# Redesigning a nanobody against a RidA family protein

The target, a RidA family protein: MERNTSNCKIVRGAAHGNLPFSRYVAVGNTVYISGIVGRDPISHELERNSLGKQTRVALSVIESILGEAGASLGDVMKATIFVTDMSRYGEVNIAYRDVFGANLPARTCVEVKSLPDPEAQVEIDVIACRREG

The starting nanobody, numbered sequentially along its chain: QVQLQESGGGSVQAGGSLKLSCAASGRLDGTYAMGWFRQAPGQDREFVATILSLGVTFYADSVKGRFTISRDNAKNTGYLQMNSLKPEDTAVYYCAARVPSLSRSSSAYEYWGQGTQVTVSS

This is the structural model for those sequences.
Amino acid sequence: MERNTSNCKIVRGAAHGNLPFSRYVAVGNTVYISGIVGRDPISHELERNSLGKQTRVALSVIESILGEAGASLGDVMKATIFVTDMSRYGEVNIAYRDVFGANLPARTCVEVKSLPDPEAQVEIDVIACRREG
Amino acid sequence: QVQLQESGGGSVQAGGSLKLSCAASGRLDGTYAMGWFRQAPGQDREFVATILSLGVTFYADSVKGRFTISRDNAKNTGYLQMNSLKPEDTAVYYCAARVPSLSRSSSAYEYWGQGTQVTVSS
């Protein structure tokens, strides 16, 4: 079966509000999702008391952006997770495992001093590969 | 395309309960968020509650502990259980939805119902 790899077409999602980056960039079947914090972009709500809830919000937003790019959470190959407090790593893992189930991406998780949203305790980006079946 | 229809509104005495439903018709695959808003006469439309695709909920402070949002993905229907109703909850309640497959870049709900009246008498 022949794969069509002759076009390296680049598709860019809309900018993230007024910020100077795309929500996603797709190159062929590969989709790069910008870093997403645990704030709902519709209601602007963020739960300060639950890192697990922030993780689920970030993944809900990522799922939405993947959908715009023709992909799903099941297509995620790599996740990079930034947290502001590694002592709460277990909360992230519980939420993350509930979301990804048996289809676990390759992963990096690191602690950082701060995130662009001062109330955010987690930021996640993912790389996905759209699959044909 | 997608239409949202609220039901379950009506009149109730203070302290009573009502359950609103929001049925979606058409393709509403992969809804990112469903939400409820309300508008009282002479007031701006205000946020009430939202539920995200992975089950996270948020509520306006004025309804926390009294209202519960939920959804049934199999029936493509959202719900708002309203308990301990107060006269201040009197409003037209609107269901709204945001889907991931639309070409909008904004942080806005894209589909709106026509509203259902809730009246709470003292």
């Amino acid at each position: 079966m022949e794969r069509n790899t002759s076009n390296c077409k680049i598709v860019r999602g809309a900018a993230h509000g007024n910020l100077p980056f795309s929500r996603y960039v797709a190159v062929g079947n590969t989709v790069y999702i910008s870093g997403i914090v645990g704030r709902d972009p519709i209601s602007h709500e963020l739960e300060r008391n639950s890192l697990g809830k922030q993780t689920r919000v970030a993944l809900s937003v990522i799922e939405s952006i993947l959908g715009e790019a023709g992909a799903s959470l099941g297509d995620v190959m790599k996740a990079t997770i930034f947290v502001t407090d590694m002592s709460r790593y277990g909360e992230v893992n519980i939420a993350y495992r509930d979301v990804f189930g048996a289809n676990l991406p390759a992963r990096t998780c690191v602690e950082v001093k701060s995130l662009p949203d001062p109330e955010a305790q987690v930021e996640i980006d993912v790389i996905a590969c759209r699959r044909e079946g | 395309q997608v239409q949202l229809q609220e039901s379950g509104g009506g009149s109730v005495q203070a302290g009573g309960s009502l359950k609103l439903s929001c049925a979606a018709s058409g393709r509403l695959d992969g809804t990112y968020a469903m939400g409820w808003f309300r508008q009282a006469p002479g007031q701006d439309r205000e946020f009430v509650a939202t539920i995200l695709s992975l089950g996270v909920t948020f509520y306006a402070d004025s309804v926390k502990g009294r209202f519960t949002i939920s959804r049934d993905n199999a029936k493509n229907t959202g719900y708002l259980q309203m308990n301990s109703l107060k006269p201040e909850d009197t409003a037209v309640y609107y269901c709204a939805a945001r889907v991931p497959s639309l070409s909008r870049s904004s942080s806005a709900y894209e589909y709106w119902g026509q509203g259902t009246q809730v009246t709470v008498s003292s």

The site combined a helical face of the target, running from Lys53 to Glu68, with a loop carrying Asp40, Pro41 and Ile42. The nanobody's CDR2 lay along the helix, while its Tyr32 bridged helix and loop. All structures here were computed, and each outcome describes a predicted shift in binding that no experiment measured.

## Round 1: Pro100→Leu and Ala108→Val

These CDR3 changes were predicted to be harmless but no help, and were dropped. Leucine rested against the target's Glu63 and Ser64, where proline had only grazed the helix. Valine, like alanine, hardly reached the target's Ile42.

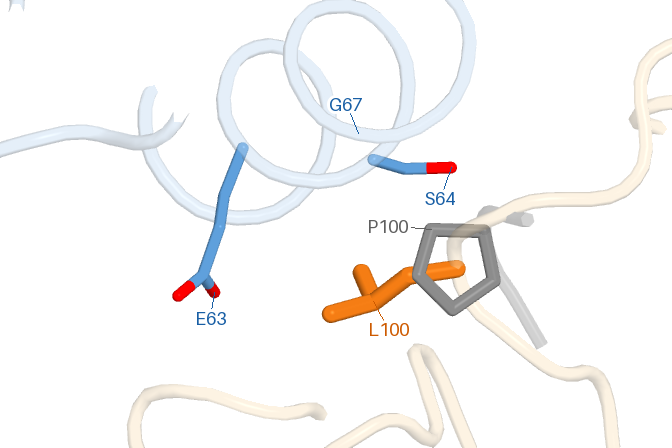
Pro100→Leu beside Glu63, Ser64 and Gly67, with the old side chain gray, the new one orange and target residues blue. Dashes in these pictures mark polar contacts in a single prediction; the text goes by what most predictions agree on, which may be fewer bonds.

## Round 2: Val56→Tyr and Thr57→Ile

This CDR2 pair underperformed badly in silico. Val56 had nestled against the target's Lys53, Arg56 and Val57, and Thr57's backbone had hydrogen-bonded to that lysine. The variant had no reliable pose; tyrosine may have been too bulky, but neither change was tested alone.

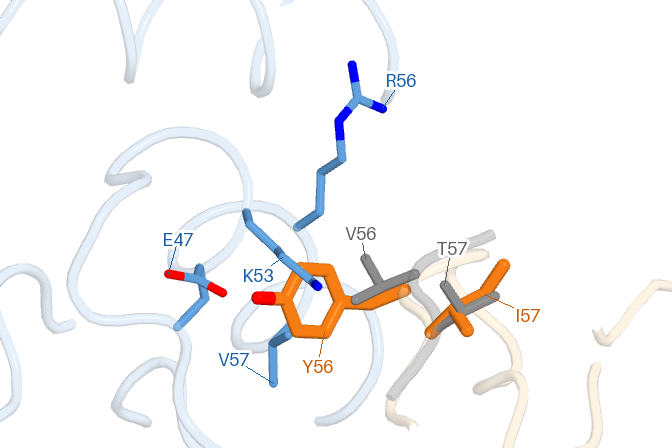
Val56→Tyr and Thr57→Ile laid onto the earlier pose, near target Glu47, Lys53, Arg56 and Val57.

## Round 3: Ser53→Thr and Ser101→Gly

The pair came out ahead in the prediction and became the parent sequence. In CDR2, threonine kept serine's hydrogen bond to the target's Glu63. In CDR3, glycine brushed the target's Ser64 and Glu68, where serine had made no steady contact. The binder's Arg98 also lost its close approach to the target's like-charged Arg23, perhaps easing repulsion. Either change could have been responsible.

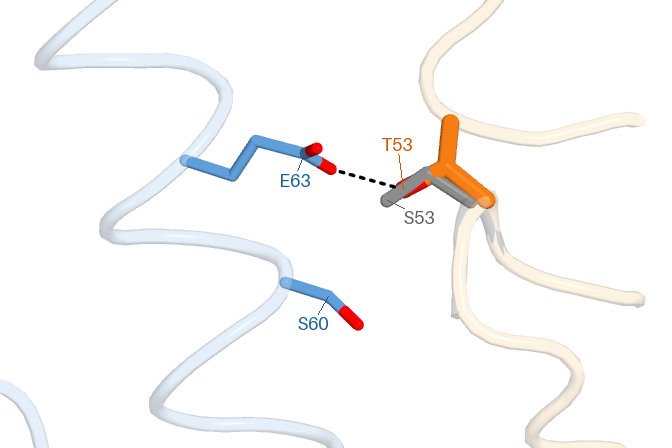
Ser53→Thr beside target Ser60 and Glu63.

## Round 4: Ala108→Val

Alone, this change was predicted to be harmful. Alanine's faint contact with the target's Ile42 vanished, the pose shifted, and the binder's Tyr32 lost its hold on the target's Asp40, Ile42 and Ser60.

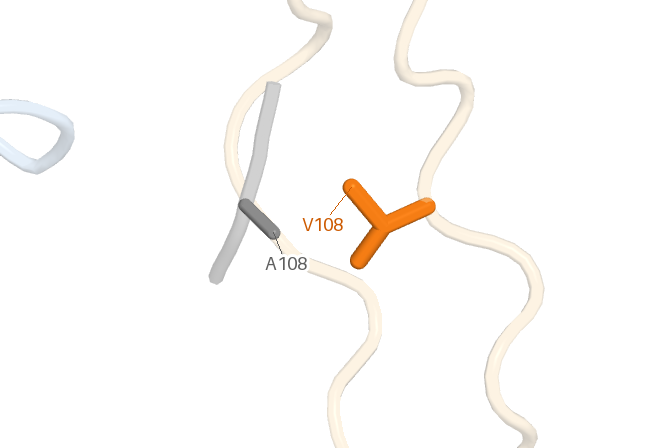
Ala108→Val with the old binder laid onto the new pose and no target residue close enough to draw.

## Round 5: Pro100→Leu

The leucine came out far behind in the prediction, with no dependable pose. Proline had only skimmed the target's Ser64, so its value may have lain in shaping CDR3. Since leucine was tolerated in round 1, any such role depended on the surrounding sequence.

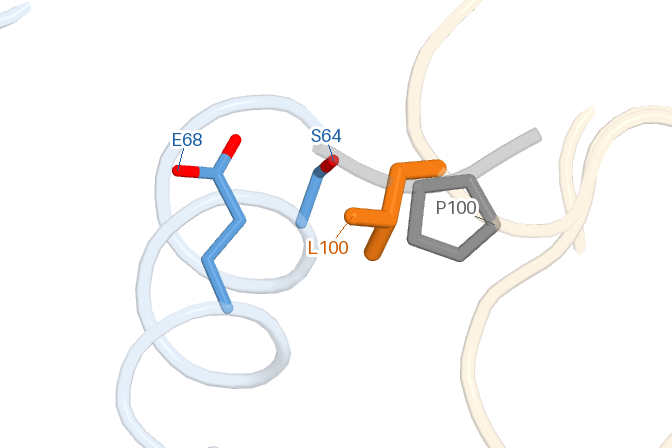
Pro100→Leu near target Ser64 and Glu68.

## Round 6: Leu102→Met

Methionine was predicted to be very harmful. This CDR3 leucine had sat among the target's Ile42, Val61 and Ser64, and the variant could not be placed with confidence. In that pose, a longer, more flexible chain may have fitted poorly.

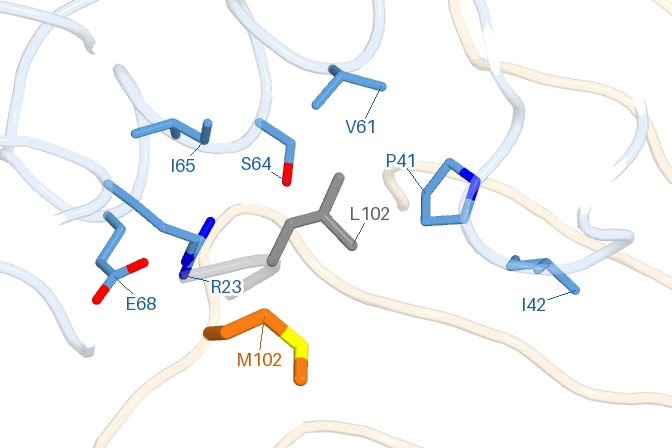
Leu102→Met among target residues including Ile42, Val61 and Ser64.

## Round 7: Ala33→Pro and Arg98→Ile

Together these outperformed the parent sequence in silico and were carried forward. Alanine in CDR1 had made no steady contact, and arginine in CDR3 had leaned on the target's Ile42; both replacements packed against Pro41 and Ile42. The pose shifted, trading away Tyr32's main contacts but bringing framework Phe37 and Phe47 onto that same isoleucine. A nonpolar pocket seemed to be forming around it, though the two contributions could not be separated.

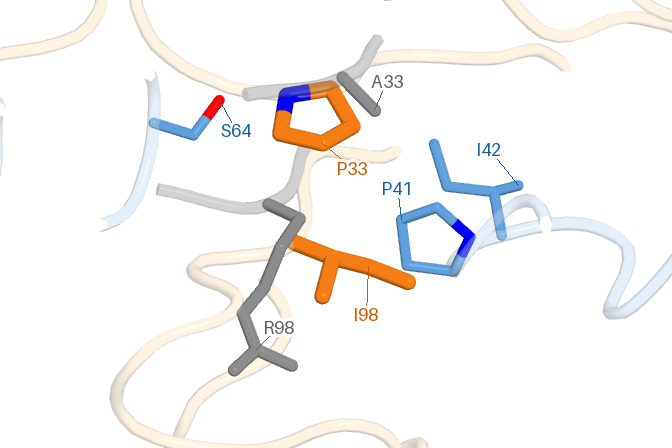
Arg98→Ile and Ala33→Pro near target Pro41, Ile42 and Ser64, with the old binder laid onto the new pose.

## Round 8: Ala96→Ile

This change at the base of CDR3 was predicted to be helpful and joined the parent sequence. Alanine had no steady target contact, whereas isoleucine reached Ile42, probably burying more of that hydrophobic side chain.

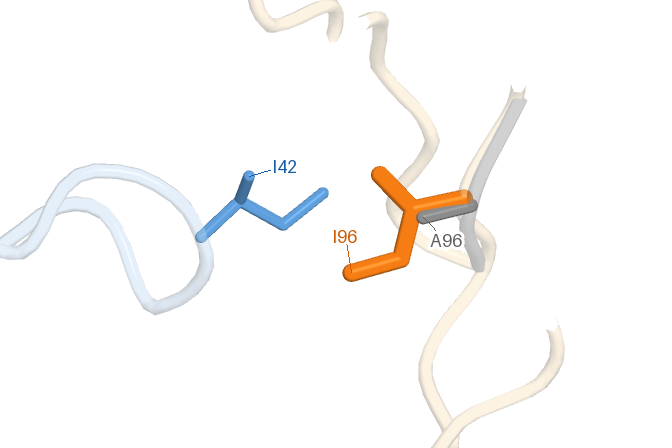
Ala96→Ile beside target Ile42.

## Round 9: Thr31→Val and Phe58→Glu

The prediction put this pair far behind. In CDR1, valine preserved the backbone hydrogen bond to the target's Ser64. In CDR2, Phe58 had covered the target's Asp40, Glu45, Lys53 and Val57; glutamate offered only a salt bridge to Lys53, and the pose shifted. Replacing a broad ring with a negative charge near acidic residues was the likelier culprit.

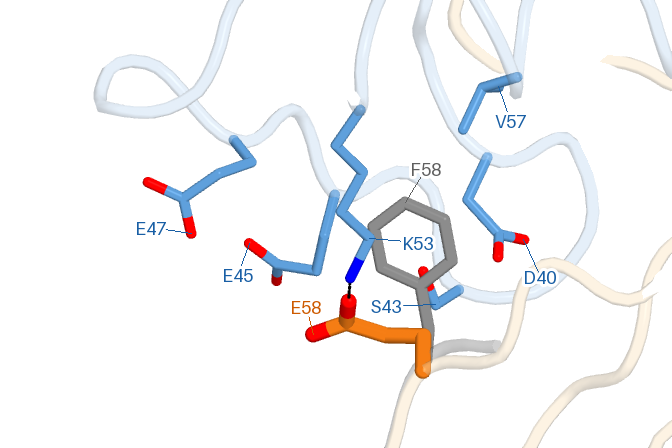
Phe58→Glu near target residues including Asp40, Glu45, Lys53 and Val57.

## Round 10: Thr53→Pro and Ile96→Val

These came out level in the prediction and were not kept. Proline gave up threonine's hydrogen bonds to the target's Glu63 and Ser60 backbone, and simply rested on Ser60. Valine still reached the target's Ile42. Those hydrogen bonds apparently were dispensable here.

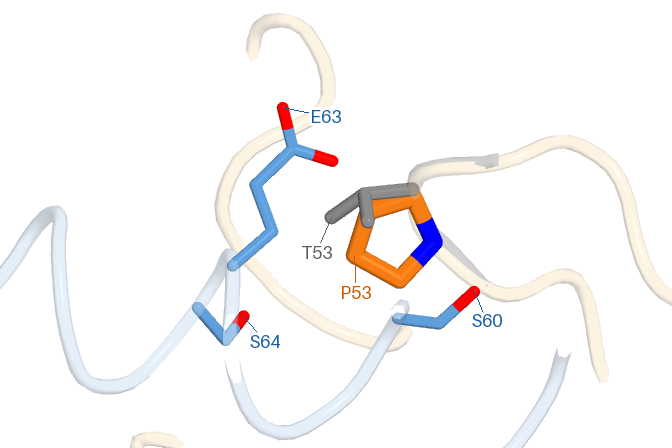
Thr53→Pro near target Ser60, Glu63 and Ser64.

## Round 11: Leu54→Tyr and Ile96→Pro

This variant underperformed in silico. Leu54, in CDR2, had lain against the target's Leu59, Ser60, Leu73 and Val99. Tyrosine lost Leu59 but hydrogen-bonded to Glu63, while proline lost touch with the target's Ile42 and the pose moved. Opening the pocket around Ile42 was a plausible cause, though tyrosine may have contributed.

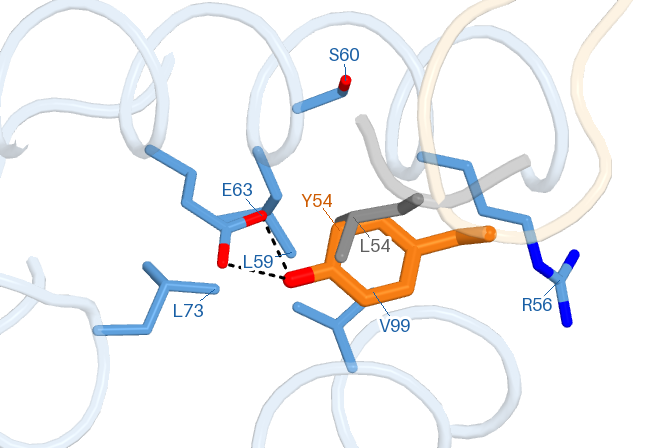
Leu54→Tyr near target Leu59, Ser60, Glu63, Leu73 and Val99.

## Round 12: Thr31→Ile

Isoleucine was predicted to be harmless, without earning a place. It kept the backbone bond to the target's Ser64, which needs no particular side chain, and added packing on Ser64 and Gly67. Meanwhile, the binder's Gly101 lost its backbone bond to the target's Glu68.

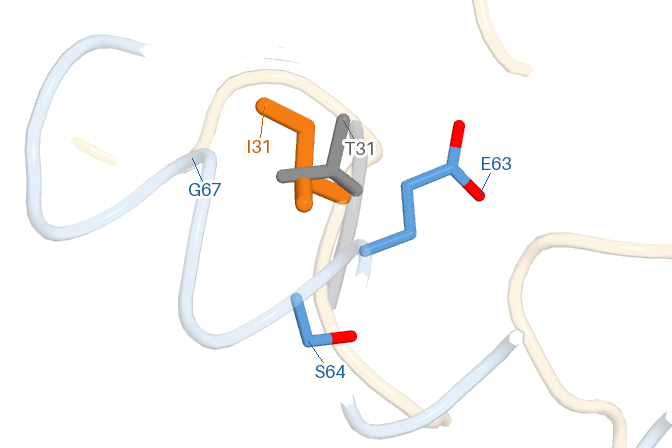
Thr31→Ile beside target Glu63, Ser64 and Gly67.

## Round 13: Thr53→His and Leu102→Asn

In silico these matched the parent sequence, which was retained. Histidine still hydrogen-bonded to the target's Ser60 and Glu63, and asparagine met its Leu19 and Phe21. By now Leu102 only skirted the target, which may explain why replacing it mattered less than in round 6.

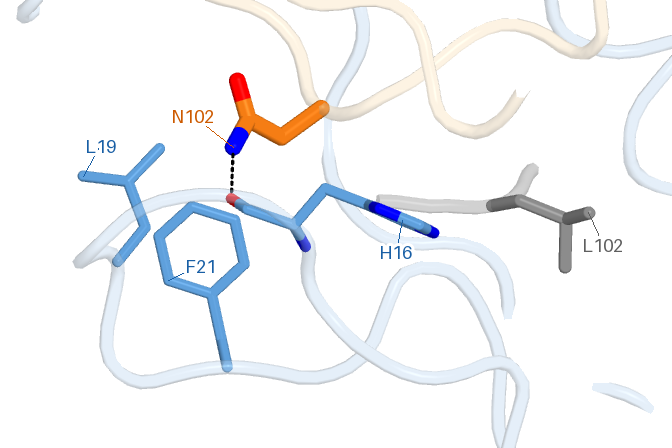
Leu102→Asn near target His16, Leu19 and Phe21, with the old binder laid onto the new pose.

## Round 14: Leu52→Ile

This CDR2 change came out even in the prediction and was set aside. Leucine had touched the target's Pro41, Val57 and Ser60; isoleucine kept only Ser60. New helix contacts from the binder's Thr53 and Val56 may have compensated.

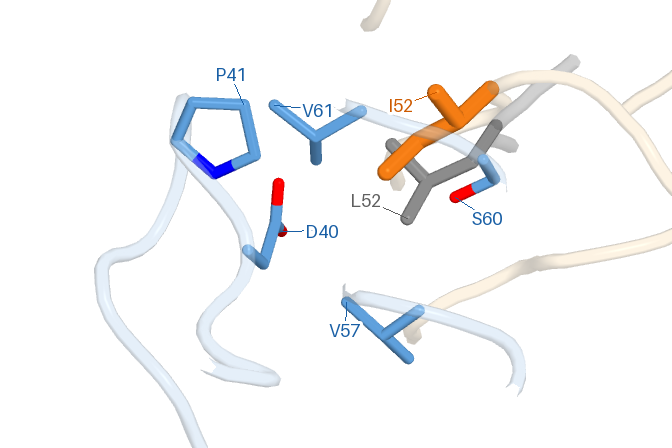
Leu52→Ile near target Pro41, Val57 and Ser60.

## Round 15: Thr53→Ser and Tyr109→Phe

The pair was predicted to be neutral and was not adopted. Serine made the same hydrogen bonds as threonine, and phenylalanine lost only a glancing CDR3 contact with the target's Pro41. This hinted that Gly101 had mattered more in round 3, although the pose had since changed.

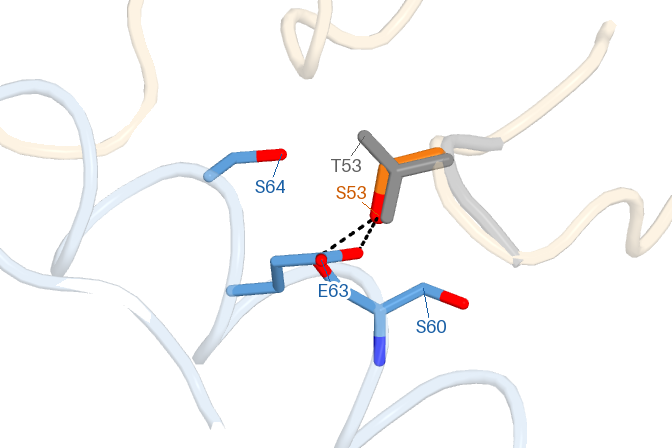
Thr53→Ser near target Ser60, Glu63 and Ser64.

## Round 16: Tyr32→Asp and Leu54→Ile

These changes came out behind in the prediction. Aspartate hydrogen-bonded to the target's Ser64, which tyrosine had merely brushed. Isoleucine, however, sat on the target's Arg56 and Ser60, away from Leu59, Leu73 and Val99, and the pose shifted. Uncovering that hydrophobic patch may have outweighed the new bond.

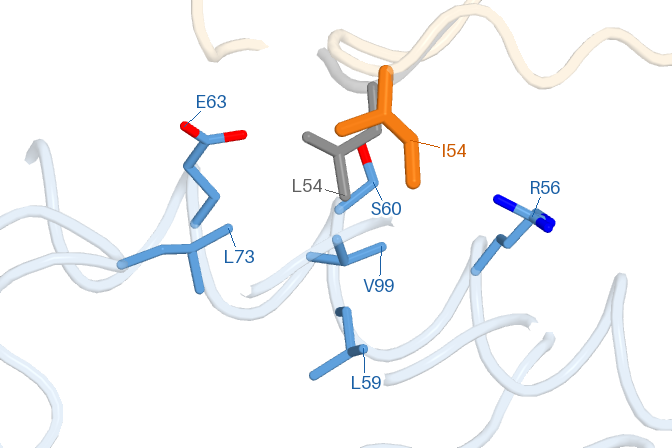
Leu54→Ile near target Arg56, Leu59, Ser60, Leu73 and Val99.

## Round 17: Leu54→Phe

Phenylalanine was predicted to be harmless, with no advantage over leucine, which stayed. It exchanged contact with the target's Leu59 for Glu63 but still covered Leu73 and Val99, suggesting that the patch had room for a ring.

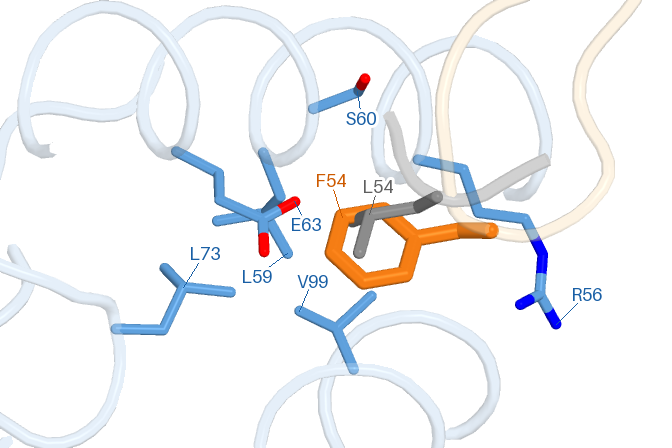
Leu54→Phe near target Leu59, Ser60, Glu63, Leu73 and Val99.

## The best design

The parent sequence from round 8 came out far ahead of the start in the prediction, with a confidently modelled interface. It carried Ala33→Pro, Ser53→Thr, Ala96→Ile, Arg98→Ile and Ser101→Gly.

Its sequence: QVQLQESGGGSVQAGGSLKLSCAASGRLDGTYPMGWFRQAPGQDREFVATILTLGVTFYADSVKGRFTISRDNAKNTGYLQMNSLKPEDTAVYYCIAIVPGLSRSSSAYEYWGQGTQVTVSS

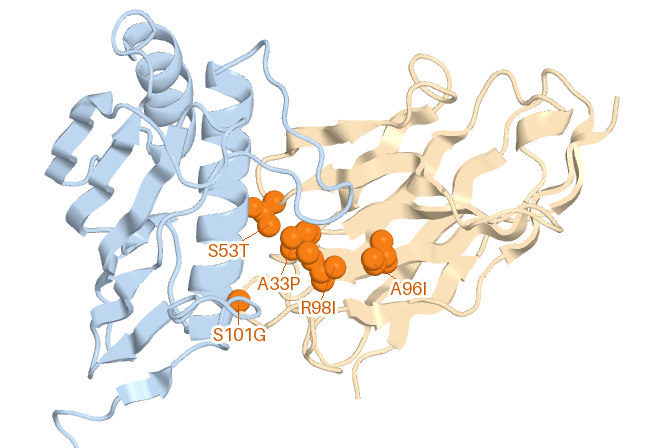
The final complex, with the target pale blue, the binder pale orange and changed side chains as orange spheres.

## What this target wants

Above all, the predictions favored a nonpolar pocket around the target's Pro41 and Ile42, built from the binder's Pro33, Phe37, Phe47, Ile98 and an isoleucine or valine at 96. Along the helix, they favored leucine or phenylalanine at binder position 54 to cover the target's Leu73 and Val99, together with the original Val56, Thr57 and Phe58. In CDR3, Pro100 and Gly101 supplied backbone hydrogen bonds to the target's Arg23 and Glu68. Binder positions 31 and 53 were permissive.

The predictions disfavored variants with bulkier residues at binder positions 56 and 57, glutamate at 58, proline at 96 or isoleucine at 54, although each was tested as part of a pair. Single changes at 100, 102 and 108 were also predicted to be harmful in the earlier pose. Overall, a new hydrogen bond or salt bridge did not appear to repay lost hydrophobic packing.